Our target was a bacterial protein containing a DUF3601 domain. The site lay mainly across its beta strands, with a few loops around the edge, and offered a mixture of charged, polar and aromatic side chains.

The target's sequence: MPNSFTAFSLKPGQIYRVKAAFVDYDRKEHLVGETWRFVRYNFVPYDDGLTLYLEPLNEANGHRVIRLRCAPEDQEAIADHFSDFVEVMNPGSE

The starting nanobody: EVQLVESGGGTVQPGGSLRLSCEVSGTISSNPNWGWDRQAPGKQRELVATINIYGSTGYADSVKGRFAISRDKDKNTVYLEMNNLKPEDTAVYYCDVLWEDIEIDRVDRSWGQGTQVTVSS

Backbone model:
Amino acid sequence: MPNSFTAFSLKPGQIYRVKAAFVDYDRKEHLVGETWRFVRYNFVPYDDGLTLYLEPLNEANGHRVIRLRCAPEDQEAIADHFSDFVEVMNPGSE
Amino acid sequence: EVQLVESGGGTVQPGGSLRLSCEVSGTISSNPNWGWDRQAPGKQRELVATINIYGSTGYADSVKGRFAISRDKDKNTVYLEMNNLKPEDTAVYYCDVLWEDIEIDRVDRSWGQGTQVTVSS
């Protein structure tokens, strides 16, 4: 059964895959199939600025970020409905 | 170079308290996020608490209401006050910091060596 979640409720250590494309605050595109391990977030209330710290699975060069400004004119809807854009990648047997 | 040194670990009885300290040296350029993780034998490392430069905090559900993270800017030290300790809190506790270089979208991270907390029943 699908579970909805926000960007604030991502689980540290969990691997996610992008299932619907979106554009972040830095104007970077995140395309379907992009994968990463979620590390943790940093939220700066003065800017409504949410930074997601990520470890890309297919890169050797360390941590990356997704920035979402949690304001209606920016990425609030993406952050509030983040399960519409990413899905958990379970370590299943296949 | 950023270095972190944890201290304050030890053995306590259930219901006891400990205060961990993490002295941070070196220069951190932008948007630092400090944290405490823990790892019990045979278990995965678990995020416990975070604090940012504005004092906003986050906690794992398992420690909410019992643990408090804080930072002393003058001493460049991060603390974890642990109250009402339970045997399940037994682990090595690690301090870390993540920070950003916004020009190249890179995140750097440094860890401490860890400090042992044992809650004996």

Numbering ran sequentially along each chain, without any antibody scheme. All structures and binding effects here were model predictions, and experiments might tell a different story.

At the start, the target's Arg40 was surrounded by the binder's Asn33, Leu47, Thr50, Asp96 and Leu98. Nearby, the binder's Asn31 and Asn52 hydrogen bonded to the target's Asn42, while CDR3 lay across the target's Tyr53, His63 and Val65.

The first trial changed Asn33 to Leu in CDR1 and Asp105 to Tyr in CDR3. With these in place, the target was predicted to be engaged far worse than by the starting design. Asn33 had made backbone and side-chain hydrogen bonds to the target's Arg40, and Asp105 had only brushed its Lys28, His63 and Arg64. Leucine cannot hydrogen bond through its side chain, which may have mattered, but the variant could not be placed reliably.

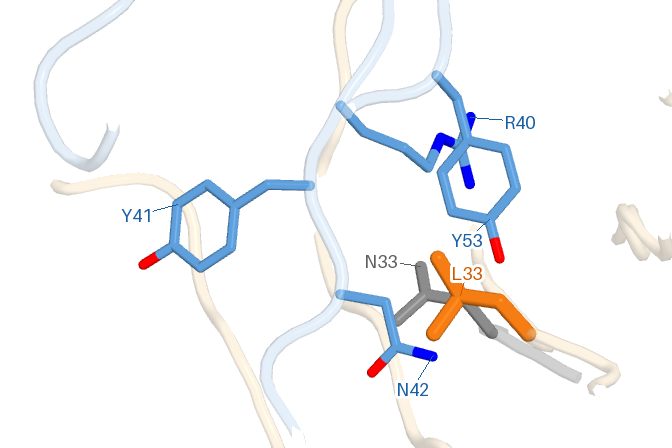
Asn33 to Leu near the target's Arg40, Asn42 and Tyr53, with the old side chain gray, the new one orange and target residues blue. Dashes in these pictures mark polar contacts in a single prediction; a bond that most other predictions lack is treated as absent in the text.

Next came Gly35 to Glu in CDR1 and Arg109 to Leu in CDR3, and what we saw was much looser predicted binding. Gly35 had grazed the target's Arg40, and Arg109 had rested on its His63, close to Arg40's like charge. Adding an acid and removing that repulsion sounded sensible, yet no dependable complex emerged. Perhaps glutamate needed more room than glycine had left.

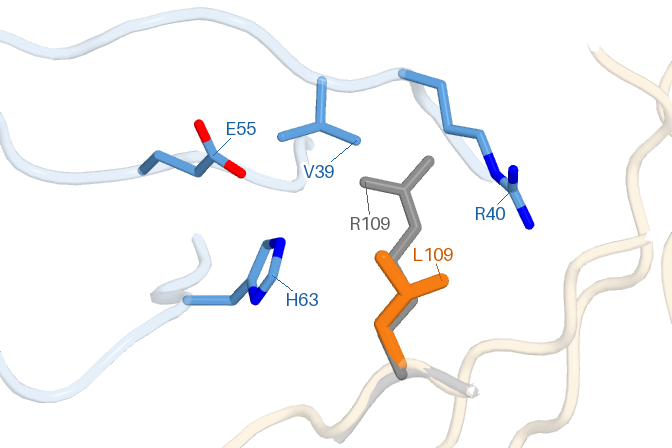
Arg109 to Leu, laid onto the earlier pose, near the target's Arg40 and His63.

The third trial paired Asn33 to Leu with Val107 to Thr in CDR3. The starting design remained, by prediction, much the better binder. Val107 had sat against the target's Tyr53, His63 and Val65. Threonine has a similar shape, but its hydroxyl may have suited that largely nonpolar patch poorly. With Asn33 also changed and the binding mode uncertain, we could not divide the blame.

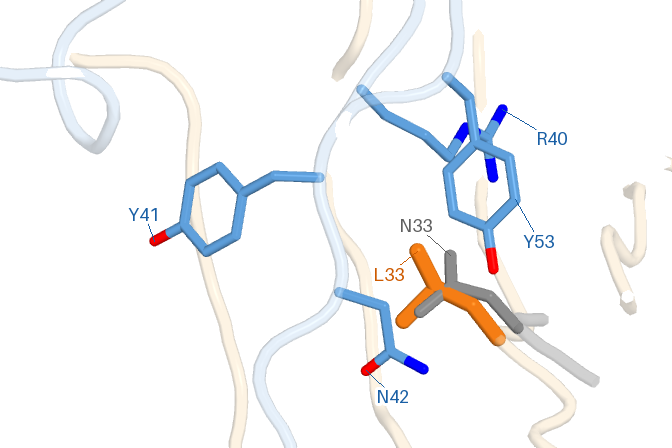
Asn33 to Leu beside the target's Arg40, Tyr41, Asn42 and Tyr53.

Then Asn33 to Leu was combined with Leu98 to Gln in CDR3. There was reason to expect far weaker binding. Leu98 had nestled against the target's Arg40, Tyr53 and His63, where a polar amide might have been costly to bury. Again the model settled on no convincing arrangement.

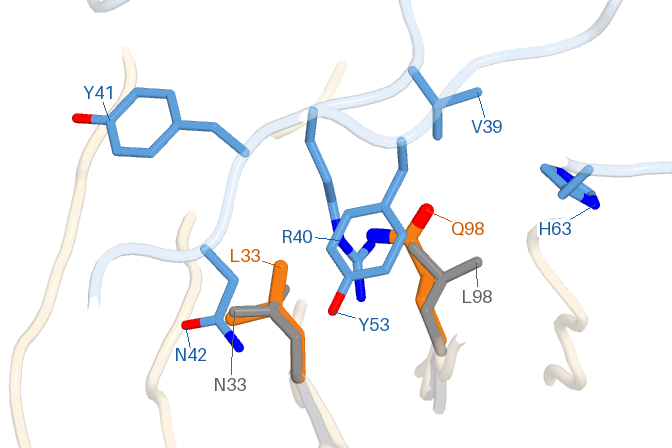
Leu98 to Gln and Asn33 to Leu, laid onto the earlier pose, near the target's Arg40, Tyr53 and His63.

When Thr50 to Asp in CDR2 and Val107 to Trp were introduced, the modelled complex was far tighter. Where valine had covered a small patch, tryptophan spread over the target's Val39, Tyr53, Leu54, Glu55, His63, Arg64 and Val65. It hydrogen bonded to the backbone of the target's Leu54 and Arg64, and through its own backbone to His63. An indole offers both a broad face and a hydrogen bond donor, and this surface seemed able to use both.

Asp50 touched the target's Arg40 more lightly than threonine had, though its charge may have helped. Elsewhere, the binder's Asp37 and Asp61 gained salt bridges to the target's Arg40 and Lys11, respectively, while Asn33 lost its backbone bond to Arg40. Both substitutions were carried forward in the best design so far.

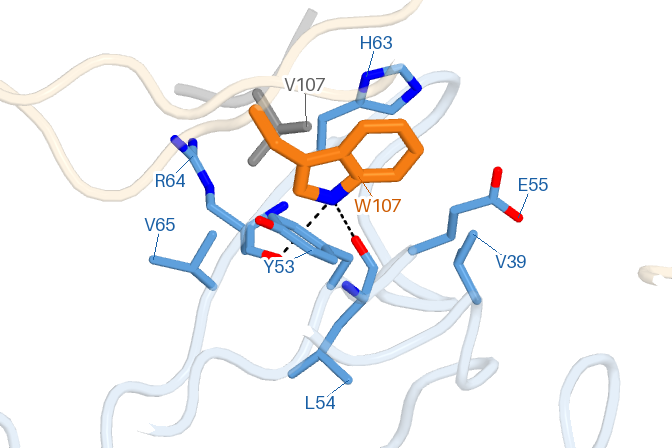
Val107 to Trp among the target's Val39, Tyr53, Leu54, His63, Arg64 and Val65.

The sixth trial changed Ile104 to Leu in CDR3 and Trp107 to Val. With these in place, predicted engagement was far worse than for the best design so far. Valine reached only the target's Tyr53 and His63, and tryptophan's hydrogen bonds vanished, as did the salt bridges from the binder's Asp37 and Asp61. Position 104 went from grazing the target's Arg67 to having no lasting contact. Since Asp50 was still present, it apparently could not sustain the earlier gain without the tryptophan.

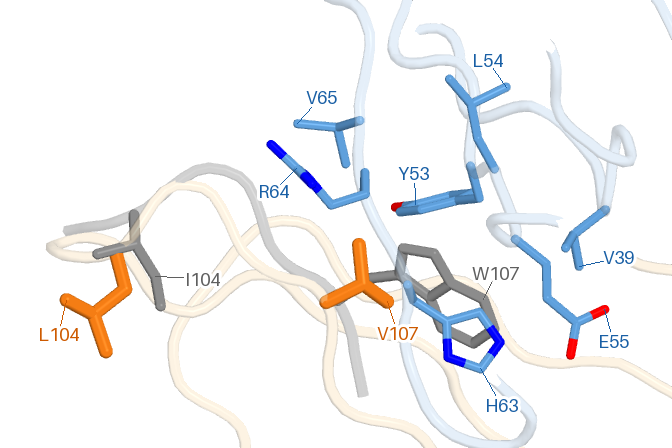
Trp107 to Val and Ile104 to Leu, with the target's Tyr53, Leu54, His63, Arg64 and Val65.

With Ser56 to Tyr in CDR2 and Trp107 to Arg, we saw much looser computed binding. Ser56 had made no persistent contact with the target. Arginine was long, but it lacked the broad indole ring and would have brought positive charge toward the target's Arg64. That was only a plausible explanation, since the variant found no trustworthy position.

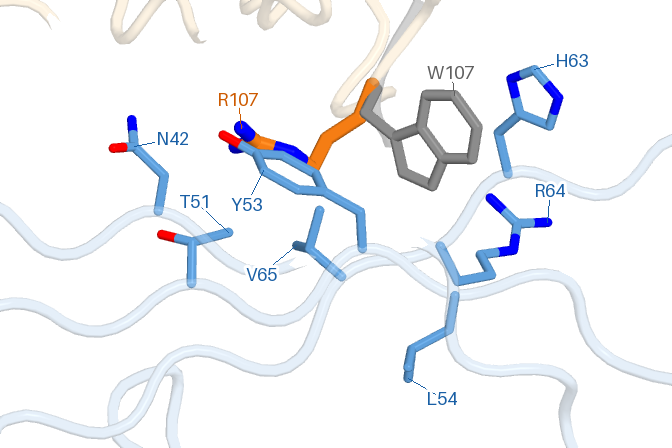
Trp107 to Arg, laid onto the earlier pose, near the target's Tyr53, His63, Arg64 and Val65.

The next trial made Asn31 to Ser and Gly35 to Tyr, both in CDR1. The best design so far stayed well ahead as a predicted binder, and the variant shifted on the target. Asn31 had bonded to the target's Asn42 through backbone and side chain, whereas serine's backbone bonded to Arg67. Tyr35 met the target's Asp26 with a hydrogen bond, while the binder's Asn33 and Leu47 lost hold of Arg40. A shortened anchor, a bulky ring, or both may have displaced the binder.

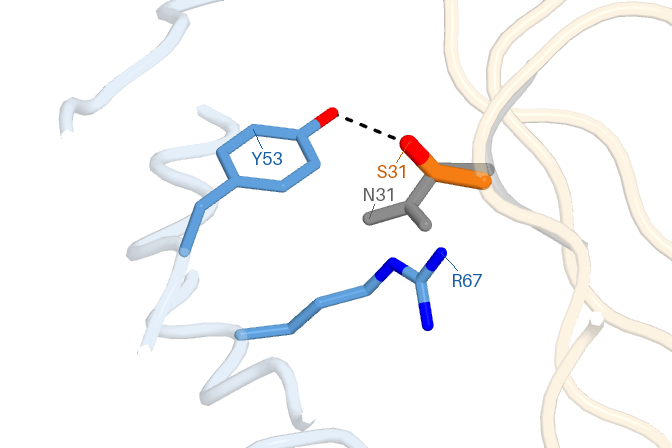
Asn31 to Ser, with the old binder laid onto the new pose, near the target's Tyr53 and Arg67.

Staying in CDR1, we came to Pro32 to Ser and Asn33 to Asp, and there was reason to expect much weaker binding. Pro32 had only skimmed the target's Asn42, while Asn33 had hydrogen bonded to its Arg40. Aspartate might have paired with that arginine, but no reliable complex appeared. Losing proline may have loosened the loop, or another acid may have been unwelcome near the binder's Asp50 and Asp96.

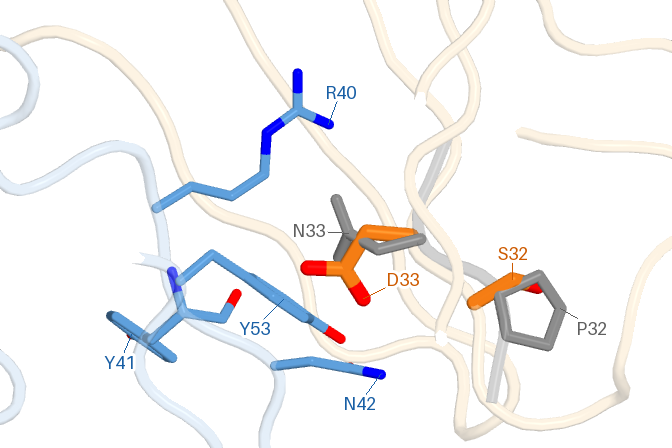
Asn33 to Asp and Pro32 to Ser, laid onto the earlier pose, near the target's Arg40 and Asn42.

When Gly35 to Tyr and Leu98 to Ala were introduced, the predicted complex was far weaker, and its geometry uncertain. Alanine would have covered less of the target's Arg40 and Tyr53 than leucine had, while tyrosine added bulk where glycine had just reached Arg40. The pair may have left a gap in one place and crowded another.

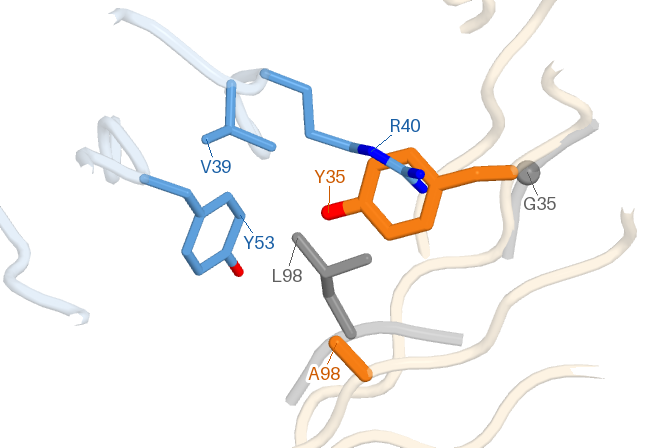
Leu98 to Ala and Gly35 to Tyr, laid onto the earlier pose, beside the target's Val39, Arg40 and Tyr53.

With Pro32 to Ala and Asp105 to Ser in place, the target was predicted to be engaged less well than by the best design so far. Alanine brushed the target's Asn42 much as proline had. Asp105 had by now formed a salt bridge with the target's Lys28 and a backbone-to-backbone bond with its Val65. Serine kept that bond and hydrogen bonded to the target's Asp26, Lys28 and Arg67, but the salt bridge went, as did the one from the binder's Asp61. The new hydrogen bonds apparently did not make up for lost packing, charge or loop stiffness.

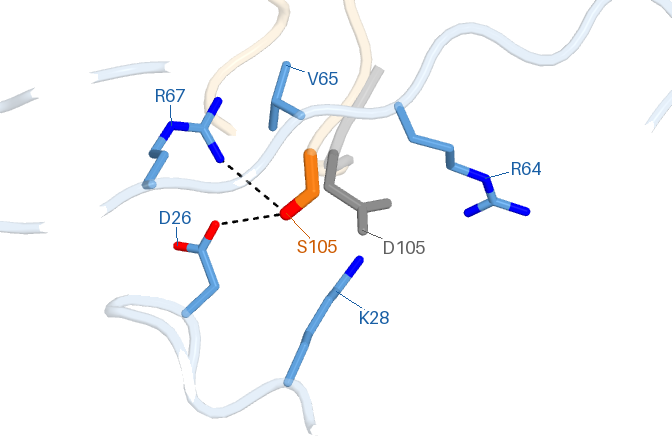
Asp105 to Ser among the target's Asp26, Lys28, Val65 and Arg67.

Then came Trp34 to Leu in CDR1 and Asn52 to Met in CDR2, and we saw far looser modelled binding. Asn52 had hydrogen bonded to the target's Asn42 and the backbone of Phe43, a role methionine could hardly fill. Trp34 had scarcely met the target's Arg40, but may have supported the nanobody's own fold. The model offered no secure placement to separate these ideas.

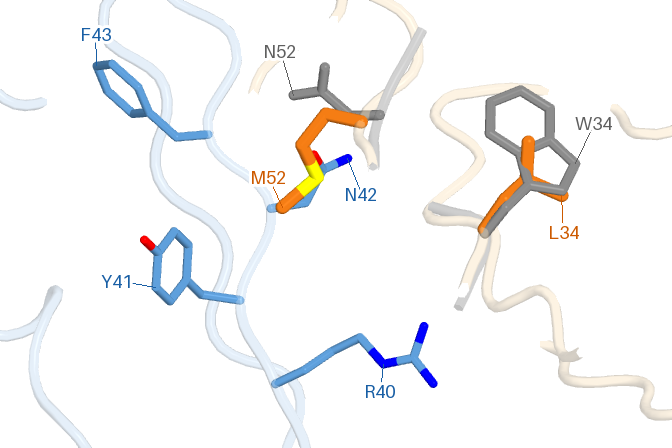
Asn52 to Met and Trp34 to Leu, laid onto the earlier pose, near the target's Arg40, Asn42 and Phe43.

The thirteenth trial returned to Asn33 to Leu and Asp105 to Tyr. This time the best design so far was outperformed as a predicted binder, and both substitutions were kept. Leu33 traded a hydrogen bond to the target's Arg40 for close contact with Arg40 and Asn42. Tyr105 gave up the salt bridge but lay against the target's Asp26 and Lys28, preserving the backbone bond to Val65. The binder's Tyr54 lost contact with the target's Tyr46, and its Asp61 with Lys11.

Why had this same pair fared so badly at first? The only difference was the presence of Asp50 and Trp107. Perhaps, once the binder was anchored, it could afford to exchange polar bonds for better surface coverage.

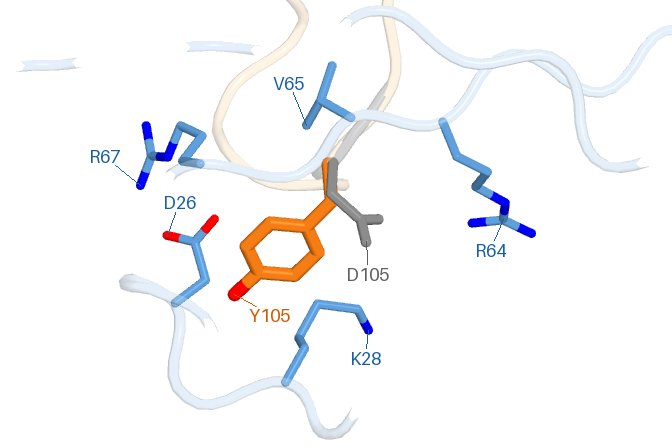
Asp105 to Tyr beside the target's Asp26, Lys28 and Val65.

Next were Leu98 to Ile and Ile104 to Leu, and there was reason to expect stronger binding. Ile98 lay against the target's Arg40 and Tyr53 just as leucine had, and position 104 grazed the target's Arg64 both before and after. The contacts did not explain the gain, though altered branching may have refined the fit. Both were carried forward.

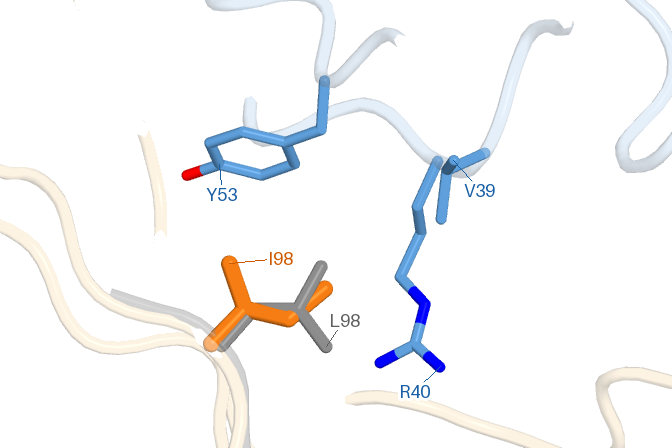
Leu98 to Ile next to the target's Val39, Arg40 and Tyr53.

When Gly35 to Pro and Ile98 to Phe were introduced, the computed complex was weaker. Proline pressed more closely on the target's Arg40, and phenylalanine added Val39 to the contacts with Arg40 and Tyr53. The binder's Ile102 and Trp107 also picked up contacts, but its Asp96 lost the salt bridge to Arg40. Extra bulk around that arginine may have cost more than it returned.

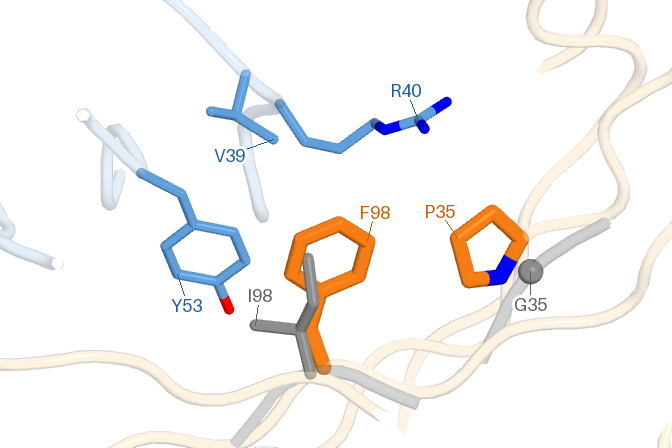
Ile98 to Phe and Gly35 to Pro near the target's Val39, Arg40 and Tyr53.

With Tyr105 to Asp and Trp107 to Val in place, the target was predicted to be engaged far worse than by the best design so far. Aspartate recovered the salt bridge to the target's Lys28, but the backbone bond to Val65 disappeared. Valine met only the target's Tyr53 and Arg64, without tryptophan's hydrogen bonds. The binder's Asn31 gained bonds to the target's Thr51 and Tyr53 as its Glu100 let go of them, and its Arg106 left His63. CDR3 seemed to have lost much of its grip.

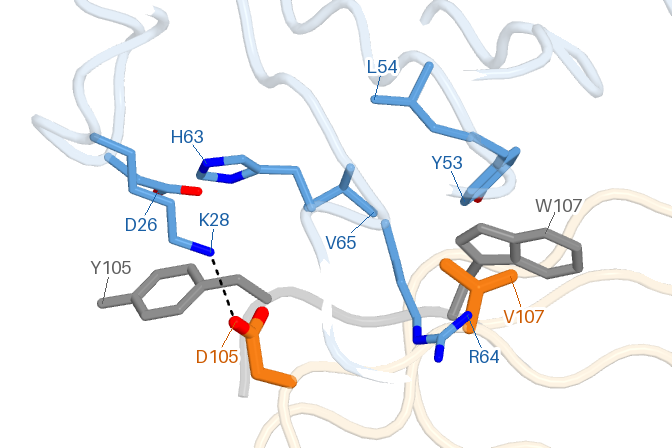
Trp107 to Val and Tyr105 to Asp, with the target's Asp26, Lys28, Tyr53, His63, Arg64 and Val65.

The best design overall was therefore the one from the fourteenth trial, carrying Leu33, Asp50, Ile98, Leu104, Tyr105 and Trp107. It was predicted to bind far better than the start, with a confidently modelled interface.

Its sequence: EVQLVESGGGTVQPGGSLRLSCEVSGTISSNPLWGWDRQAPGKQRELVADINIYGSTGYADSVKGRFAISRDKDKNTVYLEMNNLKPEDTAVYYCDVIWEDIELYRWDRSWGQGTQVTVSS

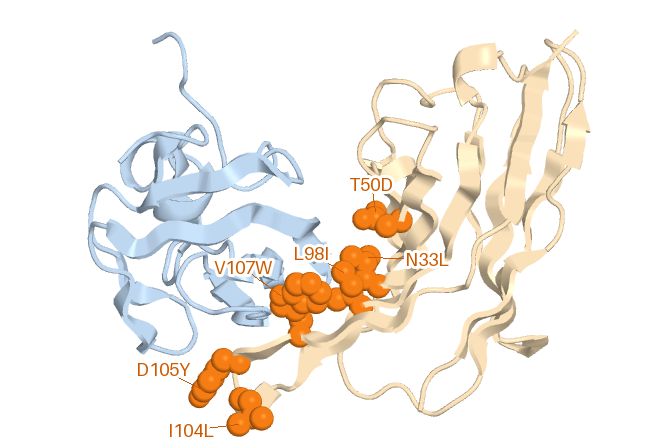
The whole final complex, with the target pale blue, the binder pale orange and side chains that differ from the start as orange spheres.

So what did this target want? The predictions most consistently favored tryptophan at binder position 107, covering the patch around the target's Tyr53, His63 and Val65 and bonding to its backbone. Around the target's Arg40, they favored salt bridges from Asp37 and Asp96, with Asp50 nearby and a medium-sized aliphatic side chain at 98. The favored designs kept Asn31 and Asn52 bonded to the target's Asn42, and the final one had Glu100 bonded to its Thr51 and Tyr53. Leucine at 33 and tyrosine at 105 were favored together, but only with Asp50 and Trp107 present.

The predictions argued against valine or arginine in place of Trp107, against replacing Gly35, and against a tiny, polar or aromatic side chain at 98. Because substitutions always came in pairs, each of these preferences remained an inference, and depended on the rest of the binder.